Target, an anti-sigma factor antagonist from Clostridia: MPVTIETNGSTMTARLSGELDHHHTQKLREEIDRSVQKERPARLALDFSGVEFMDSSGIGLVLGRYRMMQELNGKLVLRAMPPHIRRVMRVAGIGSLEIEEESCV

Starting minibinder, 86 residues: NAENLPPPTLEEARELAEIFRRQDEALREMQAGGGVAALDRFAEQSDRFMELYLRMAAKGRARLLFQAEDPEDAMERVRRWLEENQ

The two are predicted to dock like this:
């Protein structure tokens, strides 16, 4: 399923959905990275509101985008994480990194 | 439910401790300017954690970790459980 990518000002938002696992994340990574390299946003927001399941591929998606944004001197934002996803990410160490978290507003 | 939560096995607890220890080391290296190599080591430990967590969850042993707020809290809960069940 394709990722929805929108840019508003200096913030690019990638809306994720369904399962973030080995089979589904490759195309997501490629599309997000292509858009970021083209647009070079100050902020990349990963919106998790539609995410149902995540394994280590989902962690890799987040950390790879964190690395990319660090190289661009930009910021990564994790948006609208369901509580179970947020908790697992924090215990996996994501909360120790300089990554903003935003709830759904 | 007043029942005790299923704990990690001793082997799982040891692996968690190693994962979190190595992750903390990588984080300190990142903060000291260790660059991409330190981030890659950090990421490796996060991947290992996620794989172990899912294996534990499939066997009904992840509830203690699921209650934790961060790696340090998770290790404290595991350590306390092991000490109390000597």
């Amino acid at each position: 399923m394709p990722v929805t990518i929108e840019t508003n000002g200096s913030t690019m938002t990638a809306r994720l959905s369904g399962e973030l696992d080995h089979h589904h994340t490759q195309k997501l990574r490629e599309e997000i990275d292509r858009s970021v390299q083209k647009e070079r946003p100050a902020r990349l927001a990963l919106d998790f509101s539609g995410v149902e399941f995540m394994d280590s591929s989902g962690i890799g998606l987040v950390l790879g985008r964190y690395r990319m944004m660090q190289e661009l001197n930009g910021k990564l934002v994790l948006r609208a994480m369901p509580p179970h996803i947020r908790r697992v990410m924090r215990v996996a160490g994501i909360g120790s990194l300089e990554i903003e978290e935003e709830s759904c507003v | 439910n007043a029942e005790n939560l299923p704990p990690p096995t001793l082997e799982e607890a040891r692996e968690l401790a190693e994962i979190f220890r190595r992750q903390d080391e990588a984080l300190r290296e990142m903060q000291a300017g260790g660059g991409v190599a330190a981030l890659d080591r950090f990421a490796e430990q996060s991947d290992r954690f996620m794989e172990l967590y899912l294996r534990m969850a499939a066997k009904g042993r992840a509830r203690l970790l699921f209650q934790a707020e961060d790696p340090e809290d998770a290790m404290e809960r595991v350590r306390r459980w092991l000490e109390e069940n000597q």

The site is mostly helical. On the target, Ile59, Leu63, Val88, Val91 and Ala92 offer a nonpolar surface, along with the loop residues Met54, Gly93 and Leu97. Polar and charged groups come from Asp55, Ser56, Tyr66, Arg67, Arg87, Arg90 and Ser96.

The binder makes most of its contacts through helix 2, from Val36 to Leu54, including a salt bridge from Asp40 to target Arg67. Binder Gln23 and Ser46 hydrogen-bond to the backbone of target Ala92, and helices 3 and 4 add contacts through Phe66 and Pro71. All the structures and outcomes here are predictions, with no affinity measurements behind them. Each trial is built on the incumbent, the best design so far, and compared with it.

Trial 1 combines M30L and E76R, and the pair is predicted to bind better than the start. In helix 1, Met30 rests against target Leu97, whereas the shorter leucine only grazes it. Position 76, in helix 4, has no lasting contact with the target as either glutamate or arginine. These contacts don't explain the gain, and neither change can be credited separately. Both go into the new incumbent.

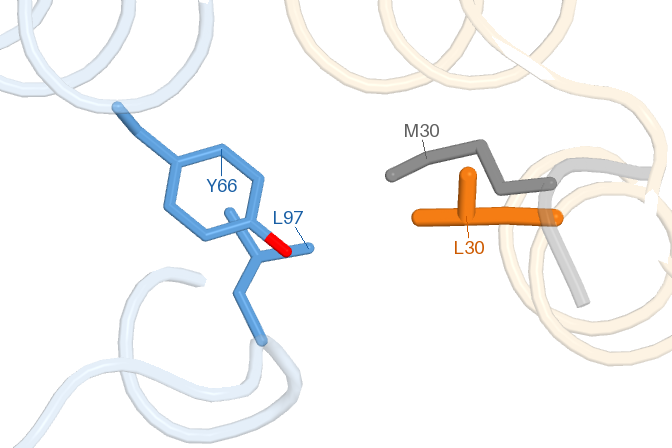
M30L beside target Tyr66 and Leu97, with the old side chain in gray, the new one in orange and target residues in blue. The close-ups each come from a single predicted structure, whose polar contacts are dashed; a bond that most other predictions lack is treated as absent in the text.

Trial 2, D70I, gives a far poorer predicted binder. Asp70 sits in the loop before helix 4 and only brushes target Arg90 and Val91, yet with isoleucine the model cannot place the binder reliably. Aspartate often stabilizes turns and helix starts, so it may have a structural role that a hydrophobic residue cannot fill. Asp70 stays.

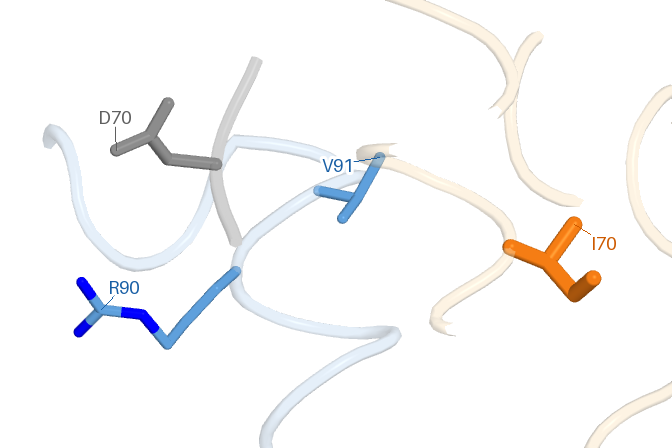
D70I, with the variant laid onto the earlier design's pose, near target Arg90 and Val91.

With L27E in trial 3, the design underperforms in silico. Leu27, in helix 1, lies against target Ser96, and glutamate keeps that contact while adding a hydrogen bond. Elsewhere, binder Met50 loses target Ala92, and binder Gln67 loses a backbone hydrogen bond to target Arg87. The new bond may not repay the cost of partly burying a charge, and the change is dropped.

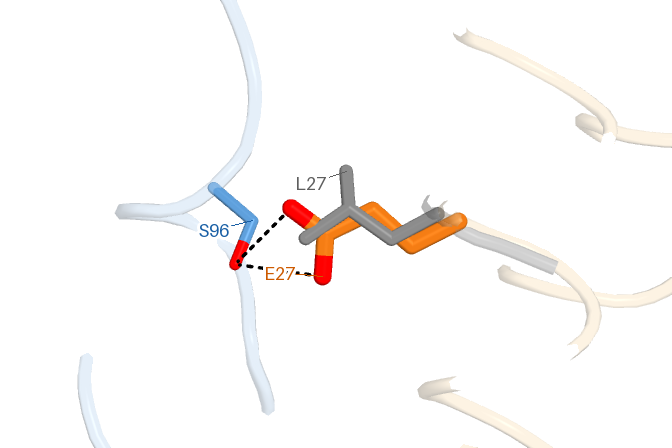
L27E next to target Ser96.

Trial 4 is F42V, which is much less likely to bind, by the model. Phe42 reaches from helix 2 to target Gly93 and Leu97, while the valine variant has no dependable docked position. Glycine leaves room for a broad ring to approach the backbone, and valine is probably too small to fill that space. The incumbent keeps Phe42.

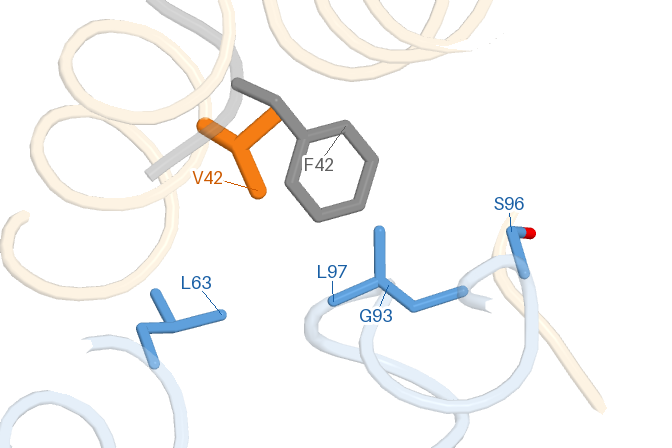
F42V with target Leu63, Gly93, Ser96 and Leu97.

In trial 5, D47I is predicted to bind far better. Asp47, in helix 2, only skims target Ser56, Ile59 and Gly60, whereas isoleucine settles against Ile59. Binder Phe66 trades its backbone hydrogen bond to target Arg87 for a packing contact, Pro71 gains contact with target Gly93, and Met50 loses target Ala92. The likely benefit is that a carboxylate facing a nonpolar patch gives way to a side chain that can be buried there comfortably. D47I joins the incumbent.

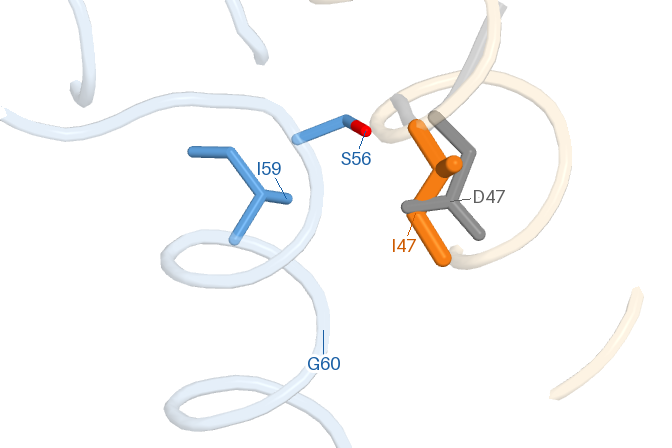
D47I facing target Ser56, Ile59 and Gly60.

A68M, in trial 6, underperforms by a wide margin in silico. Ala68, in the loop after helix 3, lightly touches target Arg87 and Val91, and methionine retains only the slight contact with Val91. Binder Pro71 loses target Val91 and Gly93, and Phe42 loses target Ser96. The longer side chain may displace the loop and the start of helix 4, so alanine remains.

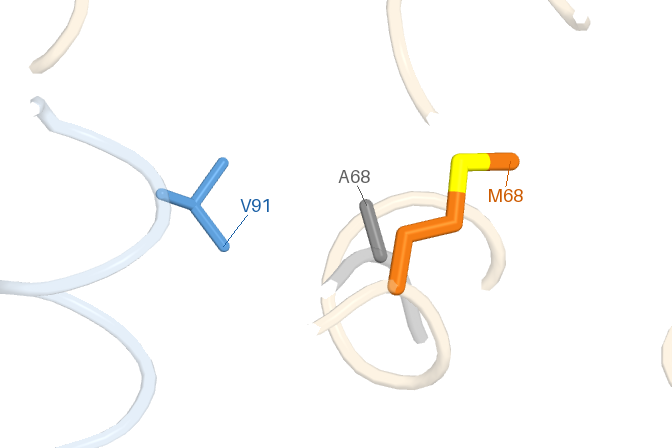
A68M near target Val91.

Trial 7 makes L54V, and predicted binding is about the same. Either residue at this helix 2 position rests against target Asp55. Binder Phe66 regains its backbone hydrogen bond to target Arg87, while Ile47 loses target Ile59. A smaller aliphatic group seems sufficient here, but with nothing gained the incumbent keeps leucine.

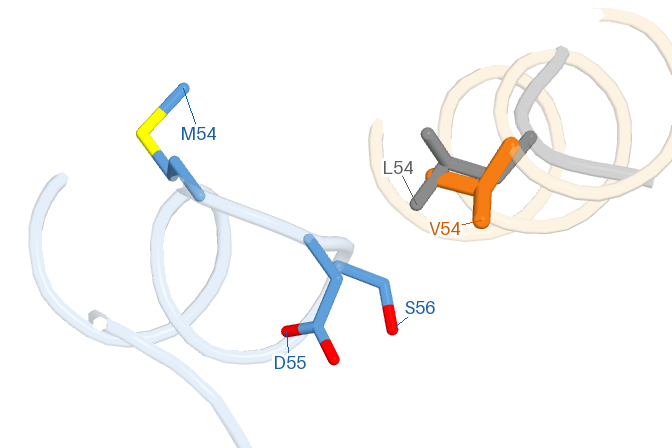
L54V beside target Met54, Asp55 and Ser56.

Trial 8 pairs F20E with F66A, and the result is a much poorer predicted binder. Phe20, in helix 1, grazes target Val91, and Phe66, in helix 3, leans on target His84 and Arg87. Neither replacement holds a contact, and binder Ile47 and Tyr53 lose target Ile59 and Val88, respectively. Removing these rings could weaken the binder's own core as well as the interface, though the damage cannot be assigned to either change. Both are discarded.

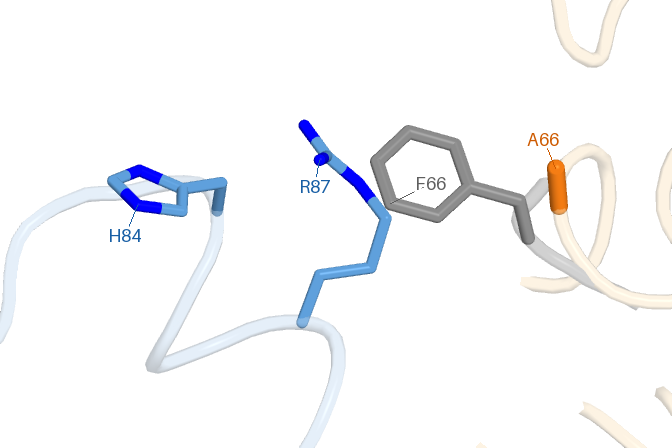
F66A with target His84 and Arg87.

L65M, in trial 9, is about as likely to bind as the incumbent, by the model. Leu65, in helix 3, just reaches target Val91, while methionine nestles against Arg87, Val88 and Val91. Meanwhile, binder Phe66 loses target His84 and Arg87. One neighbor's gain plausibly cancels the other's loss, and the change is not kept.

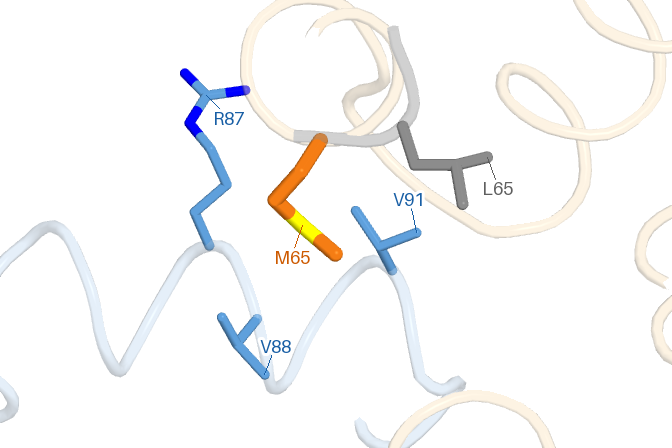
L65M with target Arg87, Val88 and Val91.

Trial 10, E51Q, leaves in silico performance essentially level. Glutamate and glutamine both sit against target Ser56 from helix 2. They have much the same shape, so the result suggests that the negative charge contributes little. Glu51 stays.

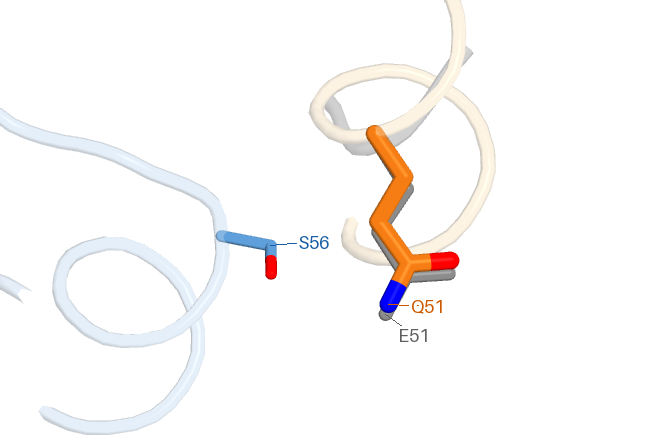
E51Q beside target Ser56.

With F49Y in trial 11, the design is predicted to bind about equally well. Like phenylalanine, tyrosine at this helix 2 position covers target Val91 and Ala92. The ring appears to do the work, with the hydroxyl tolerated but finding no hydrogen-bond partner on the target. The incumbent is unchanged.

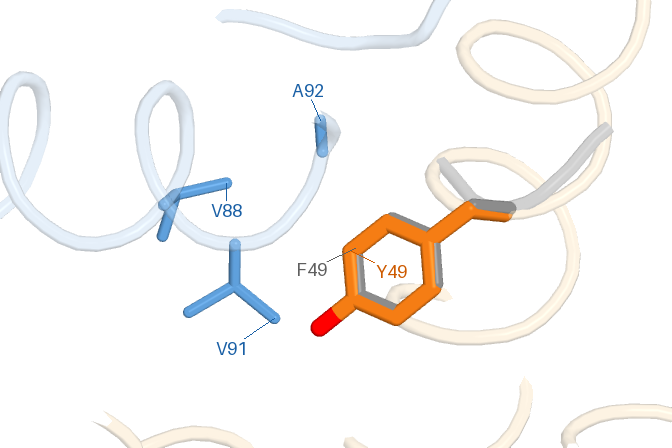
F49Y with target Val88, Val91 and Ala92.

Trial 12 brings in D40Y, a comparable predicted binder. The salt bridge from helix 2 to target Arg67 gives way to a hydrogen bond and packing with the same arginine. Binder Glu51 also gains a hydrogen bond to target Ser56, while Leu39 loses target Leu97. Arginine can apparently be served about equally by a carboxylate or a polar aromatic ring. Asp40 is retained.

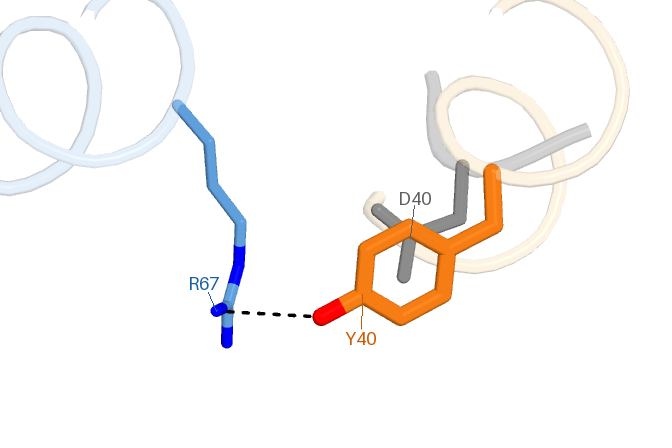
D40Y next to target Arg67.

F49M, in trial 13, is less likely to bind, by the model. Methionine holds on to target Val91 but gives up Ala92. Binder Ser46 gains packing against Ala92 and Tyr53 shifts from target Val88 to Val91, while Ile47 loses target Ile59 and Phe66 loses target His84. Given the tyrosine result, this spot seems to prefer a broad, rigid ring to a flexible chain. Phe49 stays.

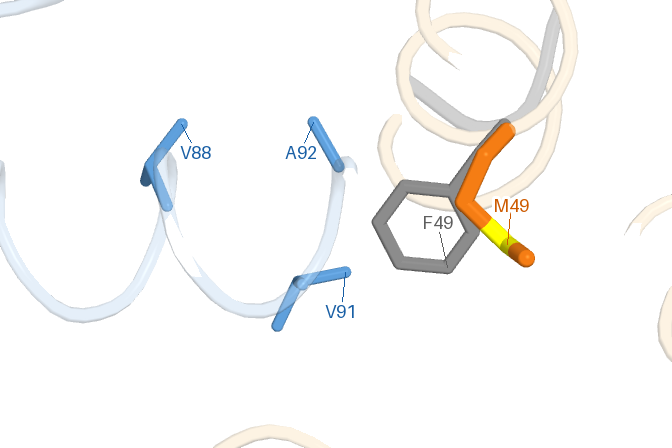
F49M with target Val88, Val91 and Ala92.

Trial 14 is P71R, and it outperforms the incumbent in silico. Arginine keeps the contacts that proline makes from helix 4 with target Val91 and Gly93, and adds a backbone-to-backbone hydrogen bond with target Arg90. Proline has no backbone NH to donate, so the benefit may come from freeing that group more than from the positive charge. Binder Phe42 loses target Ser96 and Phe66 loses target His84, but P71R is carried forward.

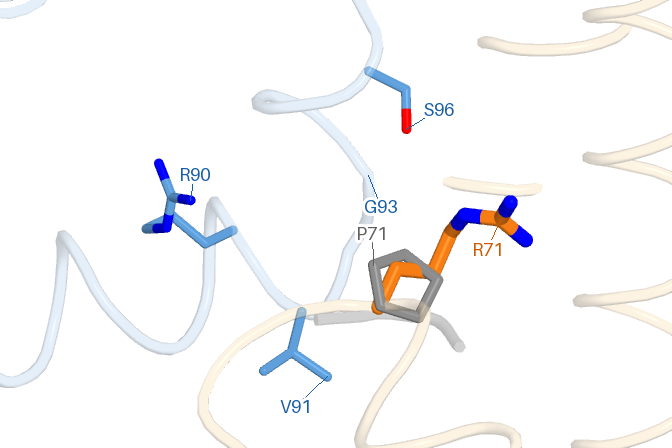
P71R with target Arg90, Val91, Gly93 and Ser96.

Trial 15 combines F42I and Q67A, and the design is predicted to bind worse. Isoleucine only brushes target Leu97, where phenylalanine covers both Gly93 and Leu97. In helix 3, alanine gives up Gln67's light touch on target Arg87. The thinner packing at position 42 echoes F42V, although Q67A may share the blame. Neither change is kept.

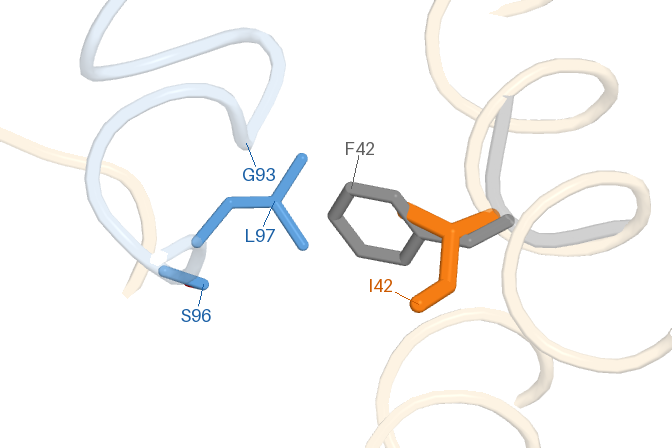
F42I with target Gly93, Ser96 and Leu97.

In trial 16, E51Y makes little difference to predicted binding. Tyrosine has only a glancing contact with target Ser56, less than glutamate makes. Together with E51Q, this suggests a peripheral position that asks little of its side chain. The incumbent stands.

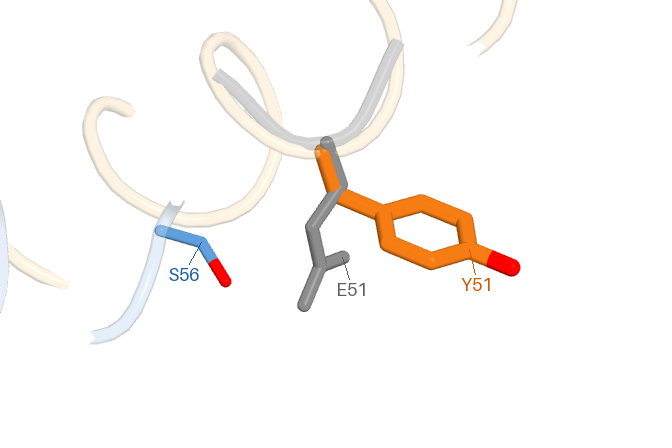
E51Y beside target Ser56.

D70F, in trial 17, gives a poorer predicted binder. Phenylalanine skims target Arg90 and Val91 much as aspartate does, but neighboring binder Arg71 loses its backbone hydrogen bond to Arg90 and its contact with target Gly93. Binder Ile47 also loses target Gly60, while Phe42 regains target Ser96. As with D70I, a hydrophobic residue may unsettle the loop that positions helix 4. Asp70 remains.

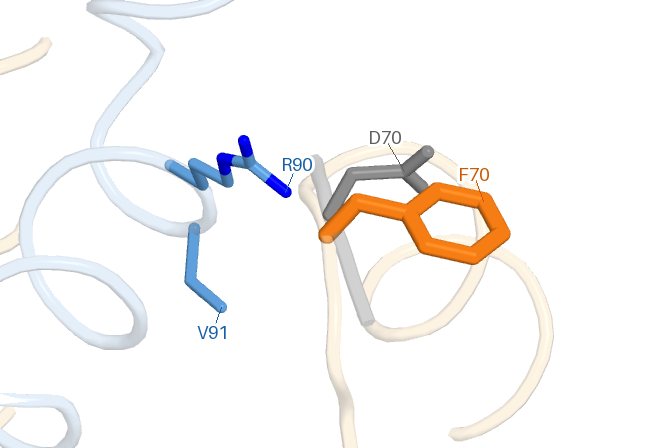
D70F near target Arg90 and Val91.

Trial 18 makes F49A and L54A together, and the pair underperforms in silico. Ala49 loses target Val91 and scarcely reaches Ala92, and Ala54 no longer holds target Asp55. Binder Tyr53 slides from target Val88 to Val91 and Ile47 loses target Gly60, while Phe42 gains target Ser96 and Glu51 hydrogen-bonds to target Ser56. Reduced packing along helix 2 is the likely cost, consistent with F49M, but the two changes are not separated here. Both are dropped.

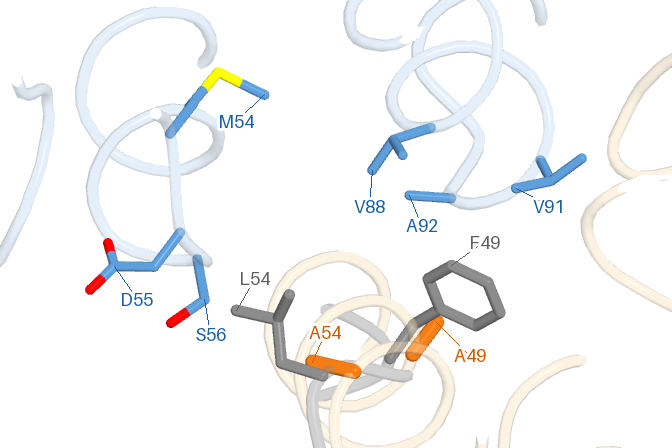
F49A and L54A with target Met54, Asp55, Ser56, Val88, Val91 and Ala92.

With L27F in trial 19, the likelihood of binding is roughly unchanged, by the model. Phenylalanine lies against target Ser96 as leucine does. Binder Phe42 and Ser46 gain packing with target Ser96 and Ala92, respectively, but Ile47 loses target Ile59 and Gly60, and Arg71 loses its bond to target Arg90. Position 27 seems to accept a larger nonpolar group more readily than a charge. Leu27 stays.

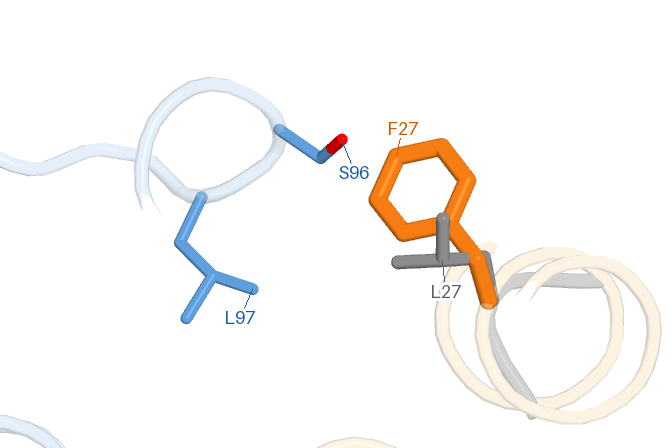
L27F with target Ser96 and Leu97.

The best design overall is the one from trial 14, carrying M30L, D47I, P71R and E76R. It is predicted to bind far better than the start, and its interface is modelled with confidence.

Final sequence: NAENLPPPTLEEARELAEIFRRQDEALRELQAGGGVAALDRFAEQSIRFMELYLRMAAKGRARLLFQAEDREDAMRRVRRWLEENQ

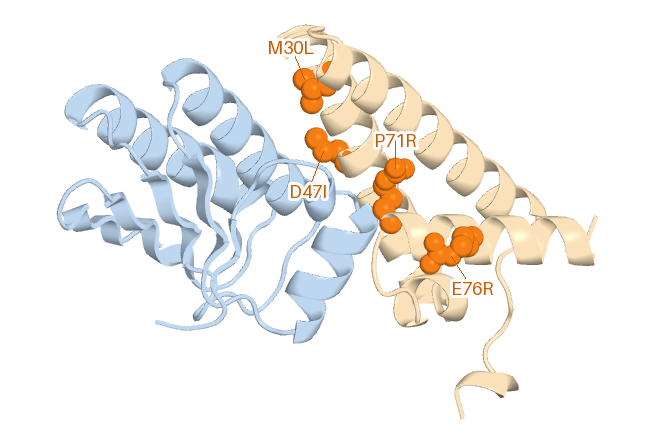
The whole final complex, with the target in pale blue, the binder in pale orange and the side chains that differ from the start as orange spheres.

For this target, the predictions favor a helix that lays nonpolar side chains across the site. That means an aliphatic residue such as Ile47 against target Ile59 and Gly60, phenylalanine at binder position 42 over target Gly93 and Leu97, and phenylalanine or tyrosine at 49 over target Val91 and Ala92. Binder Leu39, Ala43, Met50 and Tyr53 complete this face, though they are untested.

Around it, the predictions favor a residue at binder position 71 whose backbone can bond to target Arg90, as arginine's does, supported by a small Ala68 and a polar Asp70. Target Arg67 accepts aspartate or tyrosine at binder position 40. Binder Gln23 and Ser46 keep their untested hydrogen bonds to the backbone of target Ala92. There is latitude at binder position 51, and among the nonpolar residues tried singly at 27, 54 and 65.

The predictions argue against a carboxylate at binder position 27 or 47, bulky hydrophobic residues at 68 or 70, and removing the rings at 42 or 49. Keeping binder Phe20 and Phe66 is also prudent, since replacing them together is predicted to be very costly.